Side-chain replacements in a nanobody against a bacterial STAS/SEC14 domain-containing protein

A surface rich in leucines and aromatic rings offers plenty of hydrophobic area to bury, but few directional interactions to fix a partner's orientation. That is the problem at this largely helical site on a bacterial STAS/SEC14 domain-containing protein, approached here with a 117-residue nanobody (VHH). All structures and binding effects below are inferred by computation rather than observed.

Target sequence: MLTVKRIGENRLDIALQGKLDAMQMRTALDELVMQSAGIEHGLMLYDIVSFHLPSLSAIGVELSRLPAMLKLVKQFDRVAVLTDKQWIKTVSELEGALFPGLTIKAFERHQQDQAEAWLVG

Starting nanobody: QLQLVESGGGLVQAGGSMRLSCAASGSLSGYLVGWHRQAPGKQRELVAAIFLEETSYDDSVKGRFTISRDNTKNTVYLQMNSLKVEDTAVYYCARFELKPDGYVAYWGQGTQVTVSS

Folding the sequences together gives this model.
């Protein structure tokens, strides 16, 4: 399940838990677009509670929506990623380098207060 | 310029096993890699995917097929057990690469798997 919450004018909080099927992926990506409306210089907290590769049909949805998601990413300045998986930390920070003006920083899940401070700092 | 080469296909009796290999000229680590298949007259379909330590399978192959990766050899494998006649297809591997405006898929040329009764 992937949940999206808008926090005030320019922040989104996202939590990923478990394996997504195609309907869950469509719903989550649609919600991401809706909740991002009007955000400029946004901040994002992305909590990866548990990661499992989505169903194959959900991967198809994700790939088909990718151009729109990459445009949406330009609305954000900072993304803090909460994860206990070292490989997710490495991959997330490398992906941020694809986008000028975006910084992605990974934190352990118990370091949420530090991630919050970095997002606003 | 990434090149993917599948190997290991051939003829096998139903109930048998076969292991496919996908050798890459560059890294597969950190990318989504999938095995697809295309039976005669059908569309190419994704049957197994791997991303780092995570895997996902089509229901028709779950429990019978296992995707794995050897990063030191830049190779992804598909172990196929309990093969059925309906598994007959050309099998392709693909690496998906994120780009700023979408993604690019790199495909191999395929390897034929034929399962006889």
């Amino acid at each position: 399940m992937l949940t999206v919450k808008r926090i005030g004018e320019n922040r989104l909080d996202i939590a990923l838990q478990g394996k997504l099927d195609a309907m869950q992926m469509r719903t989550a990506l649609d919600e991401l677009v809706m909740q991002s409306a009007g955000i400029e210089h946004g901040l994002m907290l992305y909590d990866i509670v548990s990661f499992h590769l989505p169903s194959l049909s959900a991967i198809g949805v994700e790939l088909s929506r990718l151009p729109a998601m990459l445009k949406l990413v330009k609305q954000f300045d900072r993304v803090a990623v909460l994860t206990d998986k070292q490989w997710i930390k490495t991959v997330s920070e490398l992906e941020g380098a694809l986008f000028p003006g975006l910084t992605i920083k990974a934190f352990e899940r118990h370091q949420q207060d530090q991630a919050e401070a970095w997002l606003v700092g | 310029q990434l090149q993917l080469v599948e190997s290991g296909g051939g003829l096998v009796q139903a109930g048998g096993s076969m292991r496919l290999s996908c050798a890459a000229s560059g890294s597969l680590s950190g990318y989504l890699v999938g095995w697809h298949r295309q039976a005669p007259g059908k569309q190419r379909e994704l049957v197994a995917a791997i991303f780092l330590e995570e895997t996902s399978y089509d229901d028709s192959v779950k429990g019978r097929f296992t995707i794995s990766r050897d990063n030191t050899k830049n190779t992804v494998y598909l172990q196929m057990n309990s093969l059925k006649v309906e598994d007959t297809a050309v099998y392709y591997c693909a690496r998906f690469e994120l780009k700023p405006d979408g993604y690019v898929a790199y495909w191999g040329q395929g390897t034929q798997v034929t399962v006889s009764s």

Numbering is sequential along each chain and follows no antibody scheme. At the start, the binder's CDR2 lies against the target loop around Leu53 and reaches target Trp87, while CDR3 covers target Leu63, Leu66, Leu70 and Leu98. Each trial is made on, and compared with, the parent, meaning the best design so far.

1. Ser56→Phe replaces a CDR2 serine that hydrogen-bonds to target Lys19 and the backbone of Pro54, and rests against Leu53 and Leu56. With this replacement, the nanobody is predicted to bind far more loosely, and the parent stays. No reliable bound structure emerges. A phenyl ring cannot make the hydroxyl's hydrogen bonds, and it probably crowds the target loop.

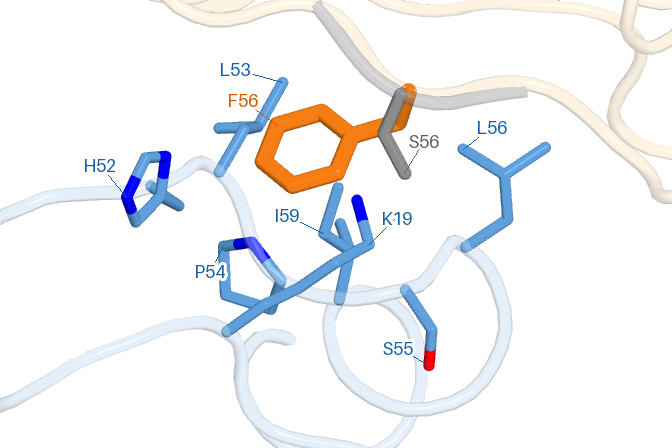
Ser56→Phe laid onto the parent's pose, with the old side chain gray, the new one orange and target residues, including Lys19, Leu53, Pro54 and Leu56, blue. Throughout, dashed lines are the polar contacts of just the one model drawn; a bond that most other predictions lack is treated as absent in the text.

2. Glu53→Gln neutralizes a CDR2 residue that has no persistent contact with the target. Given this replacement, the model expects greatly diminished binding, so it is dropped. The variant cannot be placed with confidence, and the parent's contacts do not explain why so small a change matters.

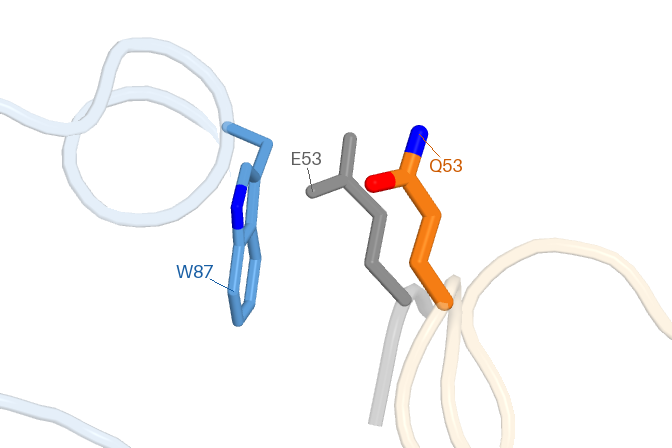
Binder Glu53→Gln, shown with target Trp87.

3. Lys99→Ile puts a branched hydrocarbon in place of a CDR3 lysine that only grazes target Leu70. In its presence, predicted binding appears enhanced, and the variant becomes the parent. Ile99 has the same marginal contact, but binder Ser56 gains a hydrogen bond to the backbone of target Leu53. The benefit may be indirect, with a β-branched residue restricting CDR3 and adjusting how the nanobody sits.

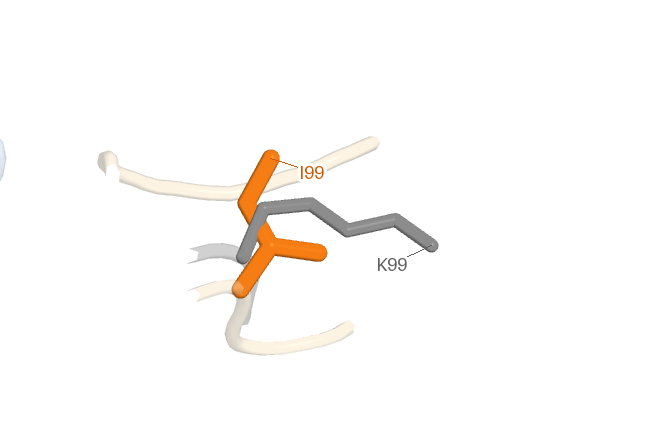
Binder Lys99→Ile, with no target residue near enough to be drawn.

4. Leu98→Pro alters a CDR3 residue nestled among target Leu66, Leu70, Glu95 and Leu98. Carrying proline, the binder forms a far weaker computed interaction than the parent, which is retained. The model settles on no clear arrangement. Proline probably reaches too little of this patch, and its ring may also distort the loop backbone.

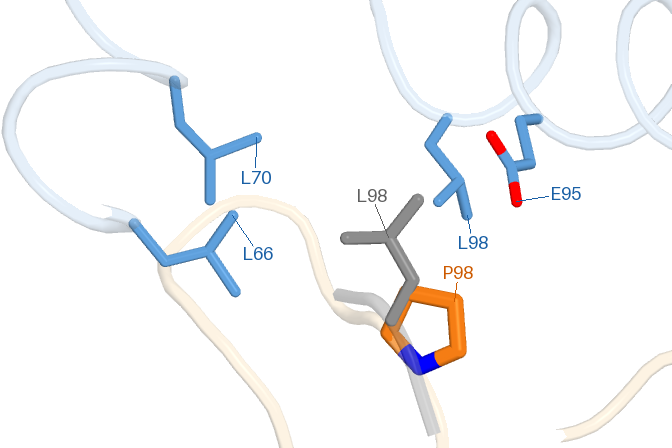
Binder Leu98→Pro among target Leu66, Leu70, Glu95 and Leu98.

5. Leu98→Phe exchanges the same binder leucine, with its contacts to target Leu66, Leu70, Glu95 and Leu98, for an aromatic residue. Introduced into the parent, it is a large setback for predicted binding and is discarded. Its contacts are uncertain. Together with the proline result, this suggests that the patch selects for leucine's size and shape as well as its hydrophobicity.

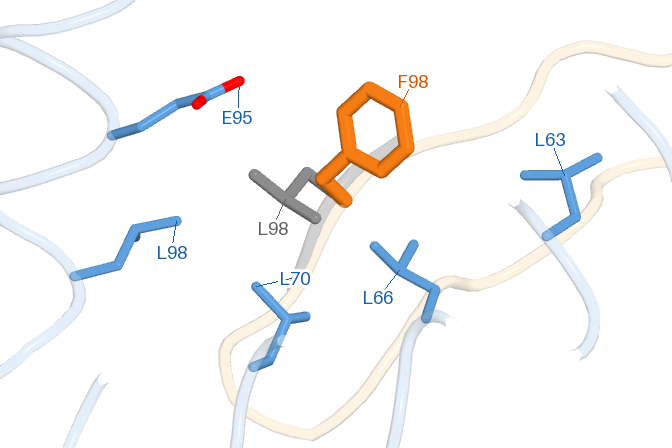
Binder Leu98→Phe with target Leu63, Leu66, Leu70, Glu95 and Leu98.

6. Gly102→Ala adds a methyl group where CDR3 brushes target Leu66, Pro67 and Leu70. This variant is predicted to bind much more loosely and is not kept. There is no dependable complex to inspect. The methyl may crowd the target, or the loop may need backbone angles that glycine adopts more easily than alanine.

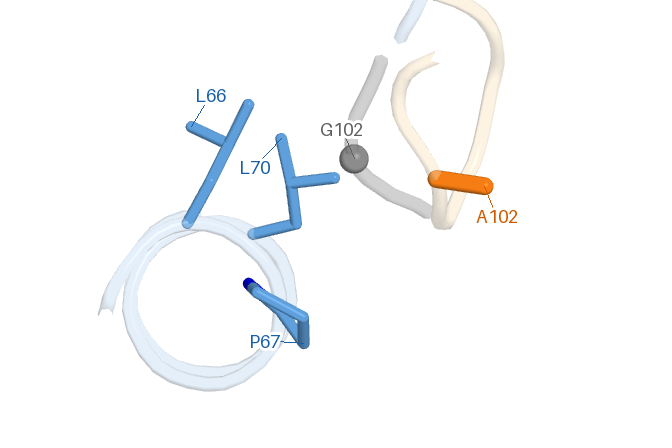
Binder Gly102→Ala beside target Leu66, Pro67 and Leu70.

7. Tyr103→Phe removes the hydroxyl from a CDR3 ring that lies against target Leu63 and Leu66. Given this change, the model expects much poorer binding, and tyrosine stays. The variant has no well-defined position on the target. The parent shows no hydrogen bond from this hydroxyl to the target, so the contacts leave the loss unexplained.

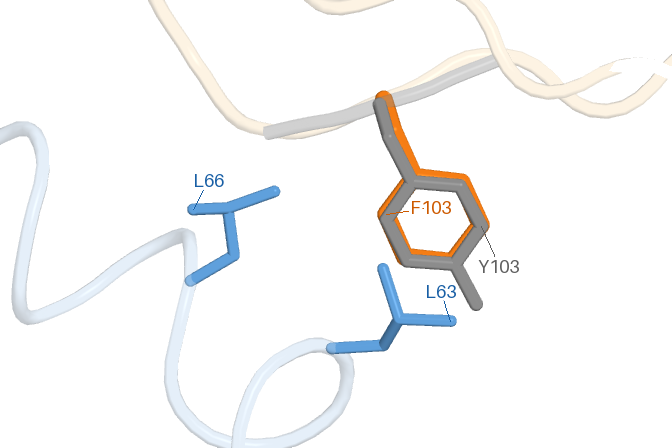
Binder Tyr103→Phe with target Leu63 and Leu66.

8. Gly102→Asn places a small amide at the binder glycine that skims target Leu66, Pro67 and Leu70. With asparagine present, modelled binding appears enhanced, and the replacement joins Ile99 in the parent. Asn102 packs against target Pro67, which makes simple crowding a poor explanation for the alanine result. Asparagine tolerates glycine-like turn conformations better than alanine does, so it may preserve the loop while adding contact.

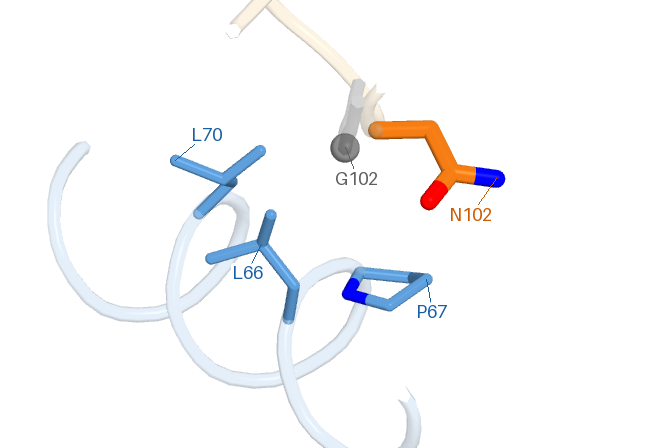
Binder Gly102→Asn beside target Leu66, Pro67 and Leu70.

9. Tyr103→Ile swaps the binder ring on target Leu63 and Leu66 for a shorter, aliphatic side chain. Carrying it, the binder is expected to interact far more weakly, and the parent is unchanged. No trustworthy binding geometry is found. Since phenylalanine also fares badly, the whole tyrosine seems to matter, perhaps in supporting the shape of CDR3.

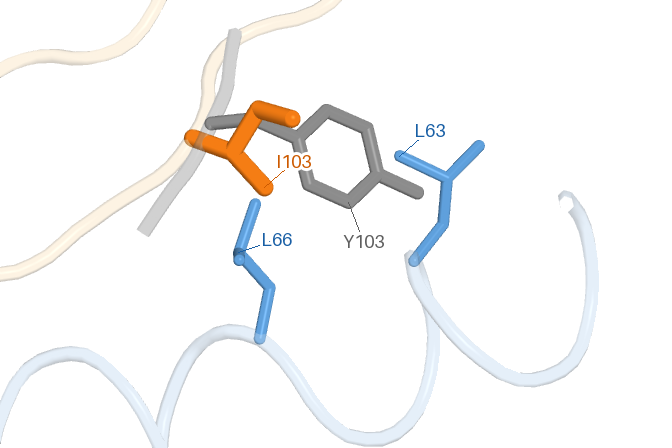
Binder Tyr103→Ile with target Leu63 and Leu66.

10. Pro100→Tyr replaces a CDR3 proline in light contact with target Leu70, Leu98 and Phe99. In this binder, it is a major predicted setback and is set aside. The new ring cannot be reliably located. Although the neighboring surface is hydrophobic, tyrosine may be too bulky, or the loop may depend on proline's rigidity.

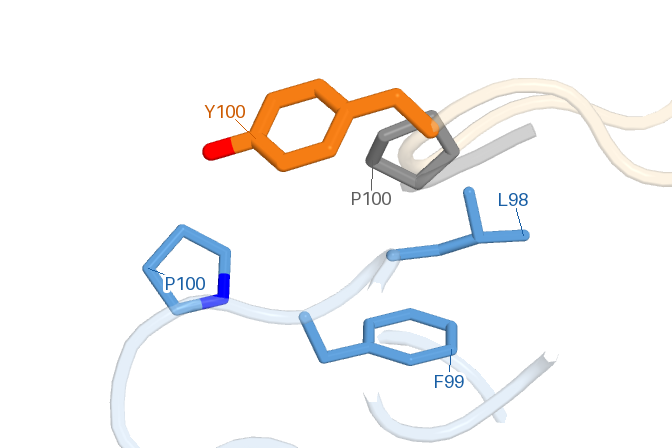
Binder Pro100→Tyr near the target's Leu98, Phe99 and Pro100.

11. Glu53→Arg and Asp101→Gln remove two binder carboxylates. In the current parent, Glu53 just reaches target Trp87, and Asp101 in CDR3 forms a salt bridge with target Lys74. With both replacements, the nanobody is predicted to bind more loosely, so neither is kept. Arg53 makes no lasting contact, while Gln101 only grazes target Pro67, Leu70 and Lys74. The lost salt bridge is a plausible cost, but it cannot be separated from the charge reversal at position 53.

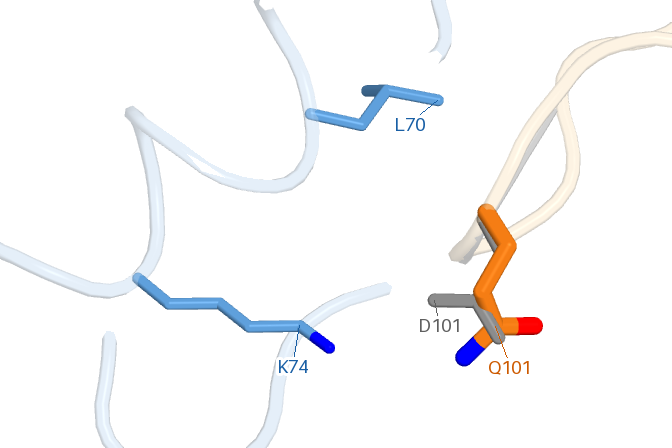
Binder Asp101→Gln with target Leu70 and Lys74.

12. Glu53→Gln and Pro100→Ala change two binder residues with marginal contacts, the first to target Trp87 and the second to target Leu70, Leu98 and Phe99. Given the pair, the model expects sharply diminished binding, and the parent stands. The bound arrangement is unresolved. Glu53→Gln alone is damaging in trial 2 and could account for this, so little can be concluded about Ala100.

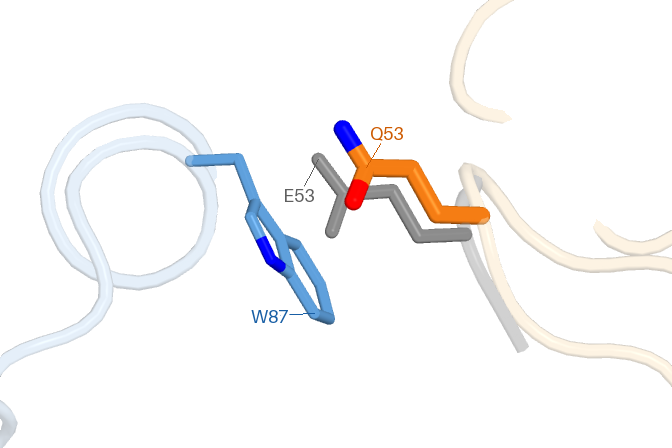
The Glu53→Gln replacement of this pair, shown with target Trp87.

13. Phe51→Val shrinks a CDR2 side chain that sits against the target's own Phe51, Leu53 and Trp87. In the presence of valine, computed binding appears greatly diminished, and the replacement is dropped. No convincing complex results. Valine is short and branches next to the backbone, so it probably cannot span this hydrophobic cluster.

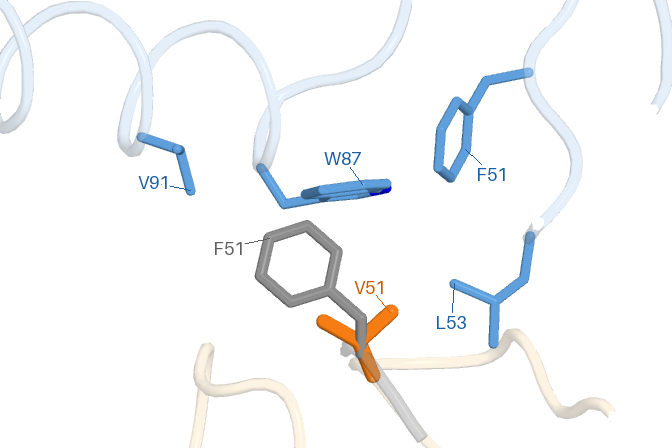
Binder Phe51→Val facing target Phe51, Leu53, Trp87 and Val91.

14. Glu54→Ile and Pro100→Gly alter CDR2 and CDR3 together. Glu54 lies along target Phe51, His52 and Leu53 and hydrogen-bonds to the Leu53 backbone, while Pro100 lightly touches target Leu70, Leu98 and Phe99. Carrying both, the binder forms a far weaker predicted interaction, and neither goes forward. New contacts cannot be assigned. Losing a polar group beside the target loop, making CDR3 more flexible, or both could be responsible.

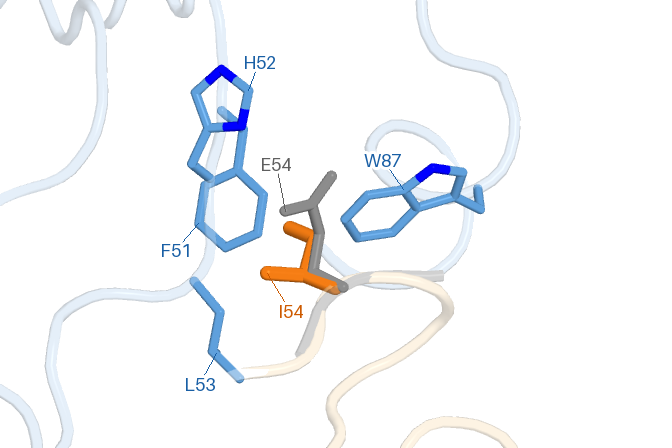
Binder Glu54→Ile laid onto the parent's pose, with target Phe51, His52, Leu53 and Trp87.

15. Asp101→Val puts a nonpolar side chain in place of the binder's salt-bridge partner for target Lys74. Introduced alone, it is a severe setback for modelled binding, so aspartate remains. The variant's placement is uncertain. As in trial 11, losing the charge pair is a likely cost, and valine may additionally suit this turn less well than a polar residue.

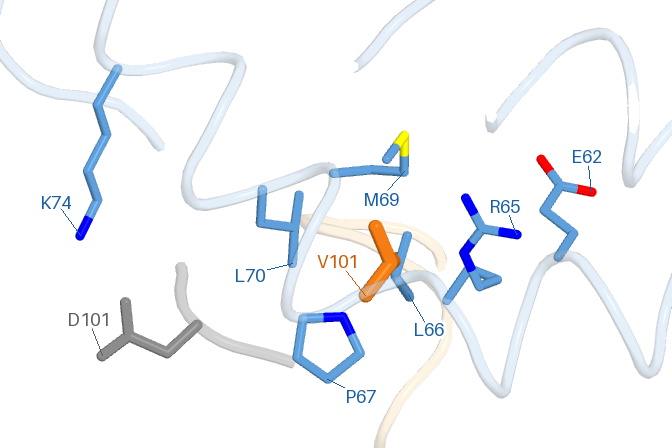
Binder Asp101→Val laid onto the parent's pose, with target residues including Leu66, Pro67, Leu70 and Lys74.

16. Phe51→Leu and Leu52→Gly reduce two adjacent CDR2 side chains. Binder Phe51 contacts target Phe51, Leu53 and Trp87, and binder Leu52 leans on the same tryptophan. With this pair, the nanobody is predicted to bind far more tightly, and the variant becomes the parent. Leu51 keeps the phenylalanine's partners, whereas Gly52 scarcely meets Trp87. Binder Glu53 gains a salt bridge with target Lys85, and binder Glu54 loses its hydrogen bond to the target Leu53 backbone. Leucine may supply the reach that valine lacks while glycine lets the loop resettle, but neither replacement is tested alone.

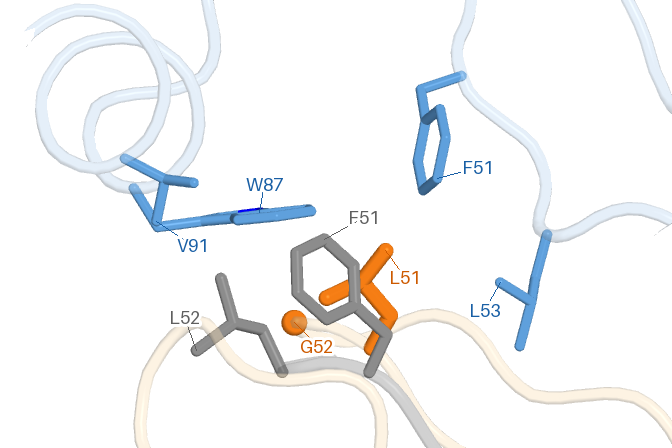
Binder Phe51→Leu and Leu52→Gly with target Phe51, Leu53, Trp87 and Val91.

The best design of the series carries Phe51→Leu, Leu52→Gly, Lys99→Ile and Gly102→Asn. Its predicted binding is far better than that of the start, and its interface is modelled with confidence.

Final nanobody: QLQLVESGGGLVQAGGSMRLSCAASGSLSGYLVGWHRQAPGKQRELVAAILGEETSYDDSVKGRFTISRDNTKNTVYLQMNSLKVEDTAVYYCARFELIPDNYVAYWGQGTQVTVSS

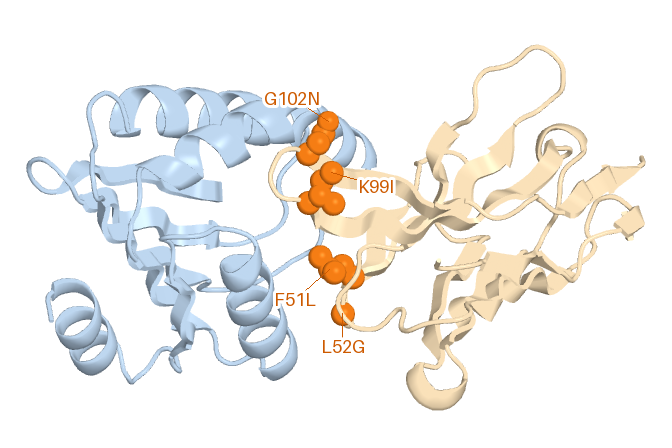
The whole final complex, with the target pale blue, the binder pale orange and the side chains that differ from the start as orange spheres.

Against this target, the predictions favor closely fitted side chains on two hydrophobic patches. On the first, binder Leu51, paired with Gly52, meets target Phe51, Leu53 and Trp87. Nearby, binder Leu32 covers target Leu53 and Ile59, and binder Leu46 covers target Leu56. On the second, binder Phe96, Leu98 and Tyr103 cover the helical leucines, with leucine preferred at 98 and tyrosine at 103 over the alternatives tried. Binder positions 32, 46 and 96 are never varied, so their tolerance is unknown.

Around these patches, the predictions favor polar residues that can set the orientation. These are a small hydroxyl at binder position 56 for target Lys19 and the loop backbone, Glu54 for a hydrogen bond to target His52, and Glu53 for target Lys85. Binder Asp101 is also preferred, although its salt bridge to target Lys74 in an earlier parent is not among the final design's main contacts. The rest of this CDR3 stretch does best with Ile99, Pro100 and Asn102, the last resting on target Pro67.

The predictions disfavor a bulky ring at binder position 56, valine at 51 or 101, proline or phenylalanine at 98, tyrosine at 100, alanine at 102, and even the conservative Glu53→Gln and Tyr103→Phe. Added hydrophobicity alone is a poor guide on this surface, and a loop residue with little target contact should not be assumed free to change.